# Editing a minibinder against a nuclear transport factor 2 family protein

The target is a nuclear transport factor 2 family protein from Pseudomonadota.

Target sequence: MMMNKQGNFMQANENKQIILNFMQLLGSNQIDKLTAFMHDDLTWIIPQDPKYSTMAGNRNKTQWIELYSSFLAKMPNGARYEVIGITAENDRVALEAESFADTPLGEFHNRYHFLFVFKDGKILTAKEYADSLFMYKFKQKNLDFFVRLIKNKWFK

Starting binder: MPDYQEVAFKELIPIVRDFVKQLKREKGNPSDDEIKALIRDAVKNYHYYQLVKLDPEDVIKKIFQ

Computed backbone of the complex, before any changes:
Amino acid sequence: MMMNKQGNFMQANENKQIILNFMQLLGSNQIDKLTAFMHDDLTWIIPQDPKYSTMAGNRNKTQWIELYSSFLAKMPNGARYEVIGITAENDRVALEAESFADTPLGEFHNRYHFLFVFKDGKILTAKEYADSLFMYKFKQKNLDFFVRLIKNKWFK
Amino acid sequence: MPDYQEVAFKELIPIVRDFVKQLKREKGNPSDDEIKALIRDAVKNYHYYQLVKLDPEDVIKKIFQ
């Protein structure tokens, strides 16, 4: 779609505001409101190496809801996302953010760069880059706890 | 199966095999139903801690092969 410079600027600003609203809700238990921001054909991308991360890969909207609901279930007080910076051009929004949450296994504090691509006023793709070293160590701690929990329950 | 589920499956299977081996060691000849109960509990708790939902029937099928 060809738009003049002023139309492109207004579209980018609208997309930026949409992302700011999305991020305000992201840490809450309002999953239904979050999916309203997403295109039916959403692809959420975590471009990690699947040899090292079960978070890695592409998820459609339903798969993302399942992942994110499970993630928030570990956080009795929800999560808070702090927007550090946001830039938009055409149909793309780049976002720098941090997350803060308490979990039973300690503080979850990660750092993100997201790239969102819009279609029809909705998020069509989201590419999520994060501190993968933090996430790797956090998941290793959780895997160890899982193994110990099963062993304690079933074997003595 | 999506790539992340396949990776999770490959992570979980050897762990579950070790659980089943330990169950057999401690209880001698556990029933198939007891083994399946262990597997279902492991898959449920794996989902909670590793954030990937796997079908316990797929894991059961792999373990019993």

Every structure and binding outcome here is computed rather than measured.

## Both binder helices and the loop beyond them

Problem 1. Binder Glu34 only grazes target Trp154, while binder Asn45 rests on the target's Phe146, Leu149 and Ile150. What's the likely effect of E34Y with N45W?

Solution. Likely no real change, so the starting design remains the incumbent, the best so far and the base for the next step. Trp45 keeps the old contacts and reaches target Lys153, while Tyr34 finds no steady partner. Extra aromatic bulk here seems tolerated but unrewarded.

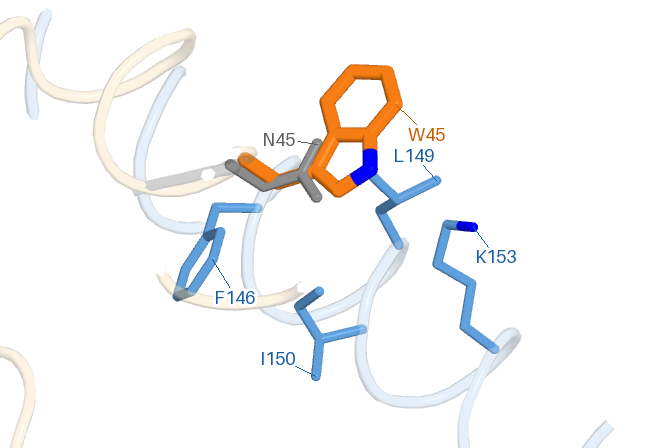
N45W, with the old side chain in gray, the new one in orange, and target Phe146, Leu149, Ile150 and Lys153 in blue. In every panel, a dashed line is a polar contact in that particular model; a bond that most other predictions lack is treated as absent in the text.

Problem 2. Binder Gln22 touches target Phe155. Binder Gln50 hydrogen-bonds with target Lys139 and Leu143 and lies against the latter. What happens to binding if we go with Q22E and Q50E?

Solution. Predicted binding gets weaker, and both edits are dropped. Glu22 keeps its contact, and binder Glu50 and Glu11 both form salt bridges to target Lys139. Those bridges may not repay the cost of stripping water from charges beside hydrophobic residues.

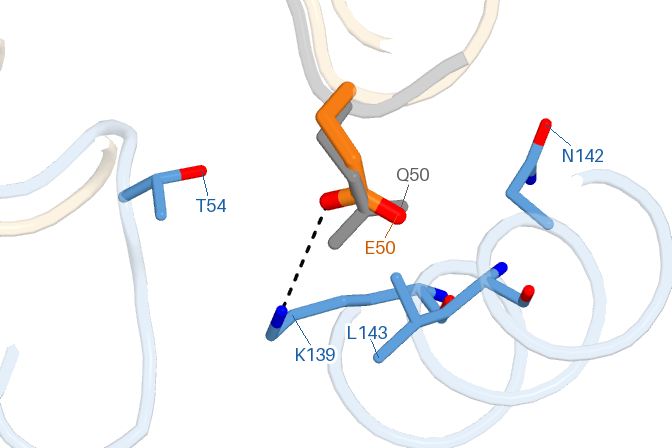
Q50E beside target Thr54, Lys139, Asn142 and Leu143.

Problem 3. Binder Glu11 touches target Leu143, binder Glu26 touches target Phe155, and binder His47 hydrogen-bonds to target Ser70. Up, down or flat: how do E11F, E26F and H47G affect binding?

Solution. Down sharply, in the prediction, and the incumbent stays. The variant cannot be placed reliably on the target. Glycine removes a hydrogen-bonding side chain and may loosen the second helix, but either phenylalanine could also be responsible.

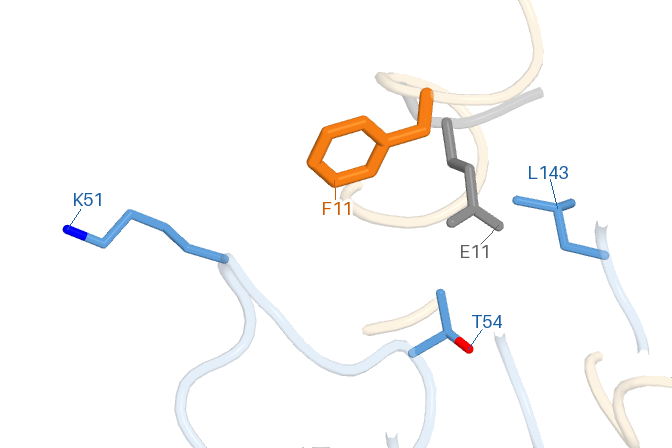
E11F laid onto the earlier design's pose, near target Lys51, Thr54 and Leu143.

Problem 4. Binder Glu11 sits against target Leu143, and Val52, in the binder's loop, against target Thr54. How might E11T with V52Y affect recognition of the target?

Solution. Recognition is predicted to suffer badly, so neither edit is kept. With no dependable binding geometry, contacts cannot explain the loss. Threonine is a poor helix former, and tyrosine may be too large for valine's place.

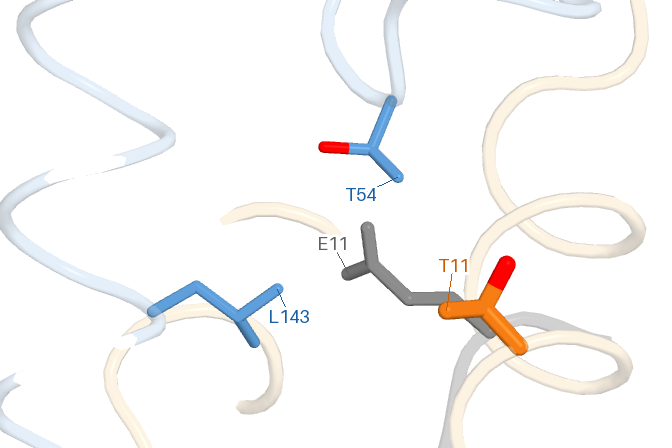
E11T laid onto the earlier design's pose, near target Thr54 and Leu143.

Problem 5. Binder Phe19 lies among target Phe146, Val147, Ile150, Lys151 and Phe155. Binder Glu11 and Gln50 both touch target Leu143, with Gln50 adding hydrogen bonds. Relative to the incumbent, do E11F, F19L and Q50N make a tighter or a looser binder?

Solution. Much looser, as modelled, and the edits are discarded. Phe11 finds target Tyr52 and Thr54, but Leu19 retains only target Ile150 and Lys151, and Asn50 hardly reaches the surface. The two smaller side chains plausibly leave the interface underfilled.

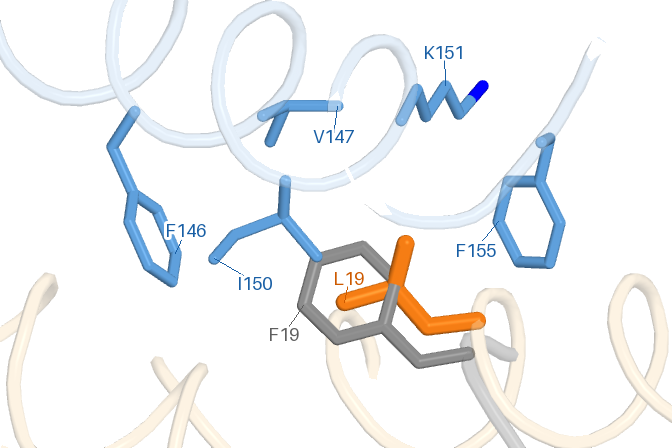
F19L among target Phe146, Val147, Ile150, Lys151 and Phe155.

Problem 6. In the binder's loop, Leu51 nestles against target Ser70, Phe71 and Lys74, and Val52 against target Thr54. Might L51F with V52L be expected to bind more poorly?

Solution. Yes, far poorer binding is expected, and the incumbent stands. No trustworthy pose emerges. Both edits add bulk, so crowding around the loop is one possible cause.

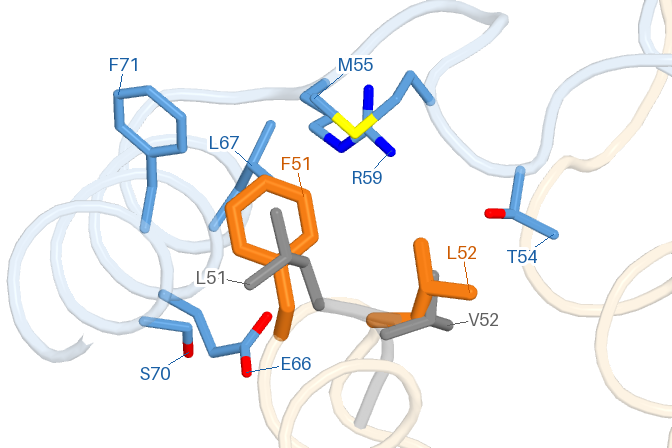
L51F and V52L laid onto the earlier design's pose, near target Thr54, Met55, Leu67, Ser70 and Phe71.

## Around the binder's aromatic side chains

Problem 7. Binder Tyr49 sits among target Leu105, Asn142, Phe145, Phe146 and Leu149, while its neighbour Gln50 hydrogen-bonds with target Lys139 and Leu143. What's the likely effect of Y49L with Q50D?

Solution. Likely a large loss in binding, so the pair is dropped. The binder adopts a different pose, with Leu49 on target Lys74, Met75 and Phe138, and Asp50 hydrogen-bonded to target Thr54 and Ser70. This suggests that one or both original residues help set its orientation.

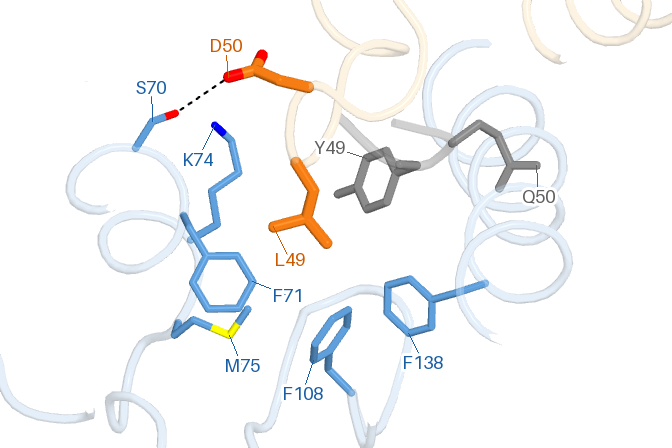
Y49L and Q50D, with the old binder laid onto the new pose, near target Ser70, Lys74, Met75 and Phe138.

Problem 8. Binder Phe19, Leu23 and Glu26 all meet target Phe155, and Phe19 also covers the patch around target Ile150. What happens to binding with F19Y, L23Q and E26R?

Solution. It gets far weaker in the prediction, and nothing is carried forward. The variant's placement is uncertain. A hydroxyl at position 19 and an amide at 23 may be poor matches for such an oily surface.

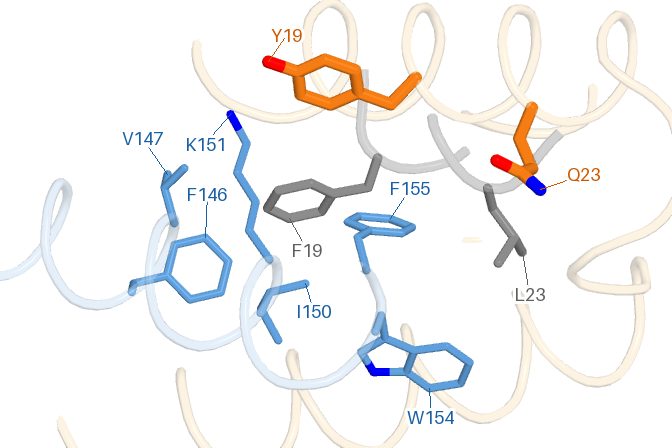
F19Y and L23Q laid onto the earlier design's pose, near target Phe146, Ile150, Trp154 and Phe155.

Problem 9. Early in the binder's first helix, Tyr4 leans on target Arg59 and Gln63, and Val7 on target Pro50 and Thr54. Up, down or flat: where do Y4F and V7E take binding?

Solution. Up, by prediction, and this variant becomes the incumbent. Phe4 keeps target Arg59, while Glu7 lies against target Pro50 and Lys51. Binder Glu11 gains a salt bridge to target Lys139, and binder Gln50 rearranges its hydrogen bonds. An acid near the target's lysine may be favorable, though neither edit is tested alone.

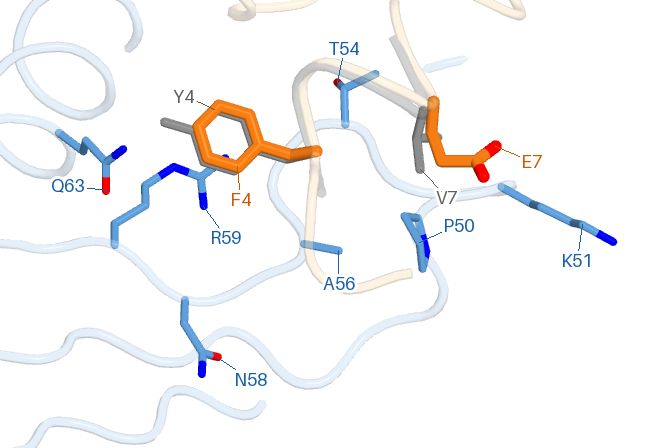
Y4F and V7E beside target Pro50, Lys51, Thr54, Arg59 and Gln63.

Problem 10. Binder Gln22 and Glu26 touch target Phe155, and Glu26 hydrogen-bonds to the backbone of target Lys156. Binder Tyr49 occupies the pocket by target Leu105 and Phe145. How might Q22E, E26Q and Y49H affect recognition?

Solution. Predicted recognition suffers greatly, leaving the incumbent in place. There is no reliable complex to inspect. Histidine's smaller, more polar ring may suit the pocket poorly, although Q22E also appears in the loss at step 2.

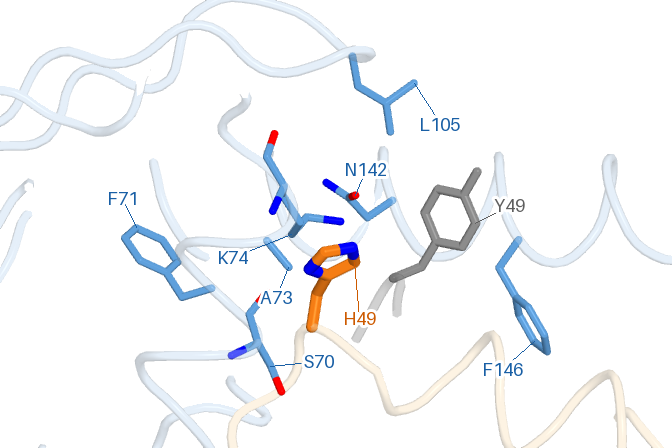
Y49H laid onto the earlier design's pose, near target Lys74, Leu105, Asn142 and Phe146.

## Along the target's C-terminal helix

Problem 11. Binder Leu23 touches target Phe155. Binder Gln50 now hydrogen-bonds with target Thr54 and Lys139 and rests on target Leu143. Is the L23F, Q50L variant tighter or looser than the incumbent?

Solution. Far looser, as computed, so it is set aside. No convincing pose is found. Phenylalanine might crowd position 23, and leucine gives up side-chain hydrogen bonding, but this step cannot separate the two.

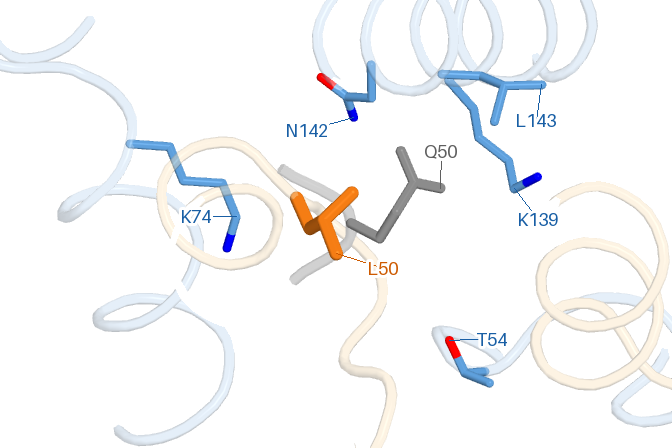
Q50L beside target Thr54, Lys74, Lys139, Asn142 and Leu143.

Problem 12. Binder Gln5 has no lasting target contact, while binder Asn45 lies on target Phe146, Leu149 and Ile150. Might Q5K with N45E be expected to bind more poorly?

Solution. No, predicted binding is similar, and the incumbent is unchanged. Lys5 also lacks a steady partner, and Glu45 keeps the asparagine's contacts. Glutamate's methylene groups can probably supply the same packing.

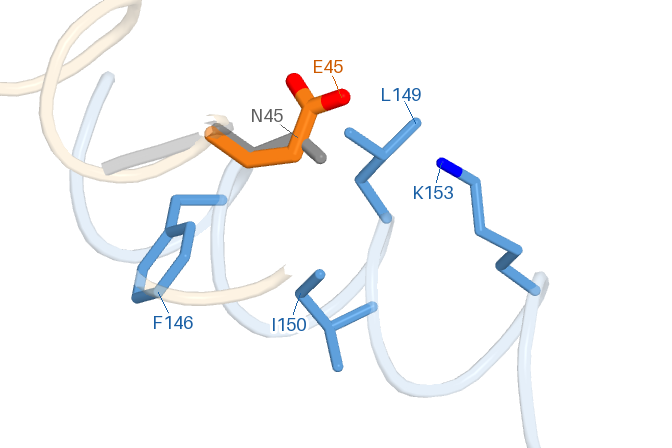
N45E beside target Phe146, Leu149, Ile150 and Lys153.

Problem 13. Binder Met1 has no steady target contact, and binder Glu7 touches target Pro50 and Lys51. Binder Asp41 forms a salt bridge to target Lys153 and a hydrogen bond to target Trp154. What's the likely effect of M1L, E7P and D41T?

Solution. Likely a large loss in binding, and all three are dropped. The binding geometry is unresolved. Proline may disrupt the first helix, and threonine cannot replace aspartate's charge.

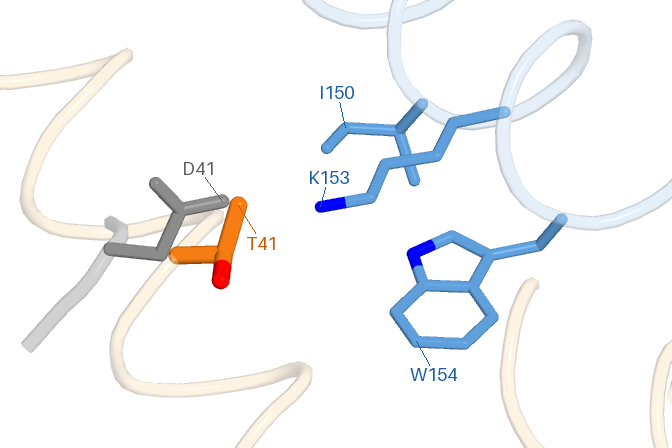
D41T beside target Ile150, Lys153 and Trp154.

Problem 14. Binder Asn45 and Tyr49 both press on target Phe146 and Leu149, among others. Binder Gln50 touches target Leu143 and hydrogen-bonds with target Thr54 and Lys139. What happens to binding with N45E, Y49F and Q50L?

Solution. It is predicted to improve, and all three edits join the incumbent. Glu45 adds a salt bridge to target Lys153, and Phe49 keeps the tyrosine's contacts. Leu50 retains the backbone hydrogen bond to target Thr54 while lying against target Lys139, Leu143 and Phe146.

A more hydrophobic centre with a charge pair beside it plausibly suits this helix, but the credit belongs to the combination. N45E accompanies no gain in step 12, and Q50L accompanies a large loss in step 11, which now points to L23F or to a dependence on neighbouring edits.

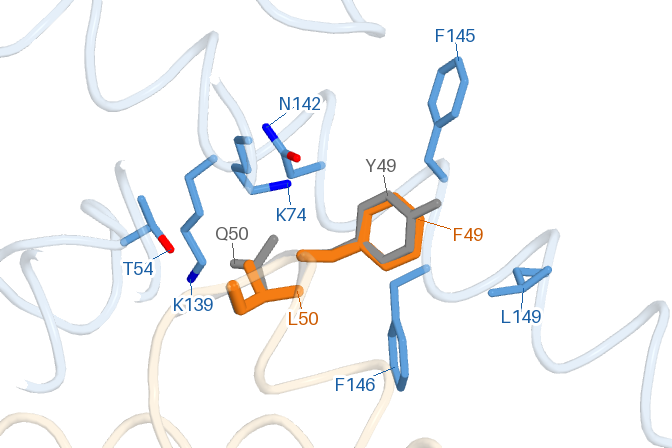
Y49F and Q50L beside target Thr54, Lys139, Asn142, Phe145, Phe146 and Leu149.

Problem 15. Binder Ala42 touches target Ile150. Binder Glu45 covers target Phe146, Leu149 and Ile150 and pairs with target Lys153. Up, down or flat: how do A42Q and E45A affect binding?

Solution. Down steeply, by prediction, so the incumbent holds. Gln42 touches target Phe146 and Ile150, while Ala45 keeps only Phe146 and loses the salt bridge. Position 45 may need more reach than alanine offers, and glutamine may crowd position 42.

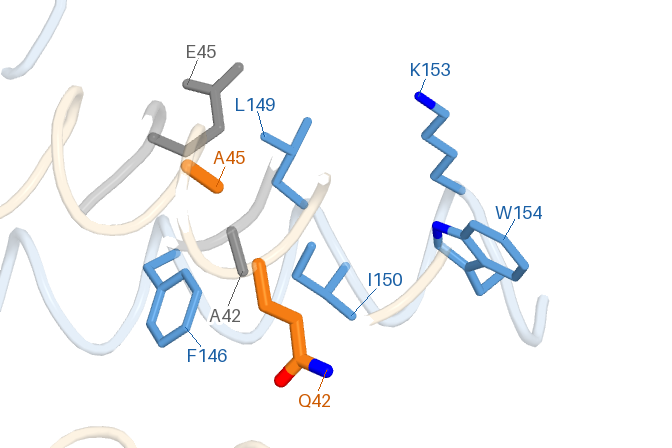
E45A and A42Q beside target Phe146, Leu149, Ile150, Lys153 and Trp154.

Problem 16. Binder Leu38 rests on target Trp154, which binder Val16 only brushes. Binder Tyr48 meets target Lys74 through packing and a backbone hydrogen bond. How might V16Q, L38Q and Y48R affect recognition?

Solution. Recognition is expected to suffer severely, and the edits are discarded. The variant has no dependable pose. The glutamines may weaken hydrophobic packing around the tryptophan or within the binder, and arginine brings positive charge near the target's lysine.

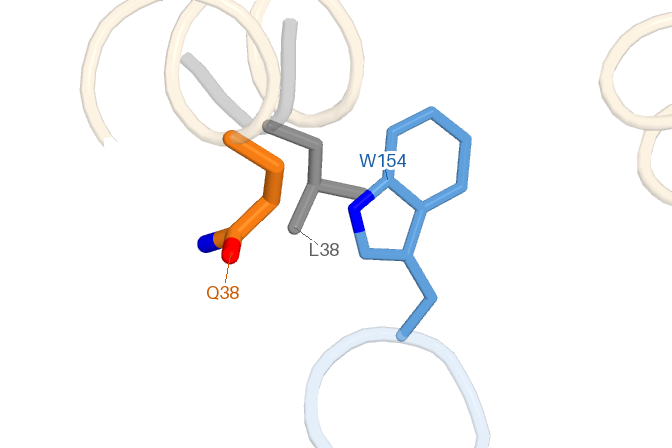
L38Q laid onto the earlier design's pose, near target Trp154.

Problem 17. Binder Glu26 now only skims target Phe155, and binder Ala42 touches target Ile150. Binder Leu50 fits against target Lys139, Leu143 and Phe146. Do E26D, A42L and L50I make a tighter or a looser binder than the incumbent?

Solution. Much looser, as modelled, so none is kept. No reliable placement is available to explain why. Leucine may overfill position 42, echoing step 15, and isoleucine's branch near the backbone may fit position 50 poorly.

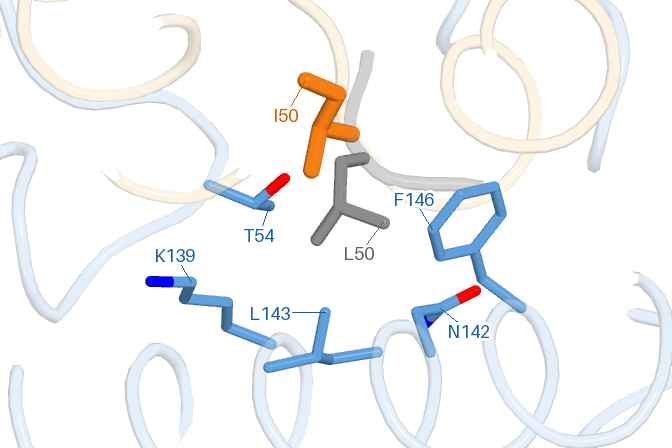
L50I laid onto the earlier design's pose, near target Thr54, Lys139, Leu143 and Phe146.

Problem 18. Binder Ile15, Tyr46 and Lys53 touch target Val147, Phe146 and Glu66, respectively. Might I15K, Y46F and K53Q be expected to weaken binding?

Solution. Yes, far poorer binding is expected, and the incumbent stays. The variant cannot be positioned with confidence. Putting Lys15 against a target valine is a plausible cost, as is removing a positive charge beside the target's glutamate.

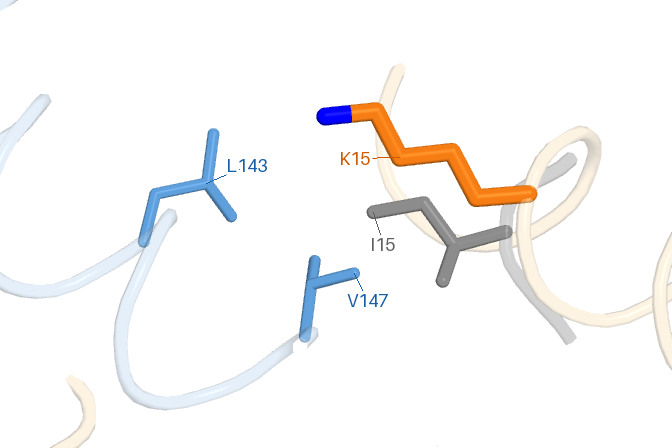
I15K laid onto the earlier design's pose, near target Leu143 and Val147.

## The whole interface

The best design overall comes from step 14. It carries Y4F, V7E, N45E, Y49F and Q50L and is predicted to bind better than the start, with a confidently modelled interface.

Final binder: MPDFQEEAFKELIPIVRDFVKQLKREKGNPSDDEIKALIRDAVKEYHYFLLVKLDPEDVIKKIFQ

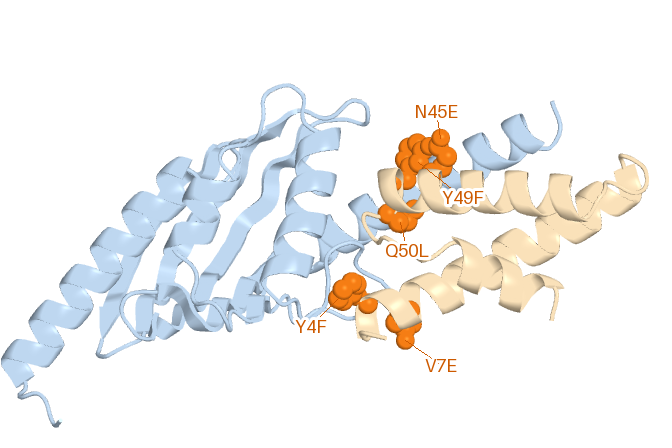
The final complex, with the target in pale blue, the binder in pale orange and the side chains that differ from the start as orange spheres.

The predictions favor a hydrophobic binder face along the target's C-terminal stretch, from Leu143 to Phe155. Binder Phe19 and an aromatic ring at 49, phenylalanine or tyrosine, appear to anchor it. Binder Ile15, Leu23 and Leu38 support them, as does Leu50 when combined with Glu45 and Phe49. Binder Leu51 covers a separate patch around target Phe71.

At the edges, the favored design sets acids near target lysines: binder Glu7 by Lys51, binder Glu11 by Lys139, and binder Asp41 and Glu45 by Lys153. Position 45 also accepts asparagine or tryptophan.

Because every step combines edits, the warnings are inferences. The predictions lean against polar replacements at binder positions 15, 19, 23 and 38, acids at 50, leucine or histidine at 49, and smaller side chains at 19 or 45. They also discourage added bulk at 23, 42, 51 or 52, and glycine or proline within the helices.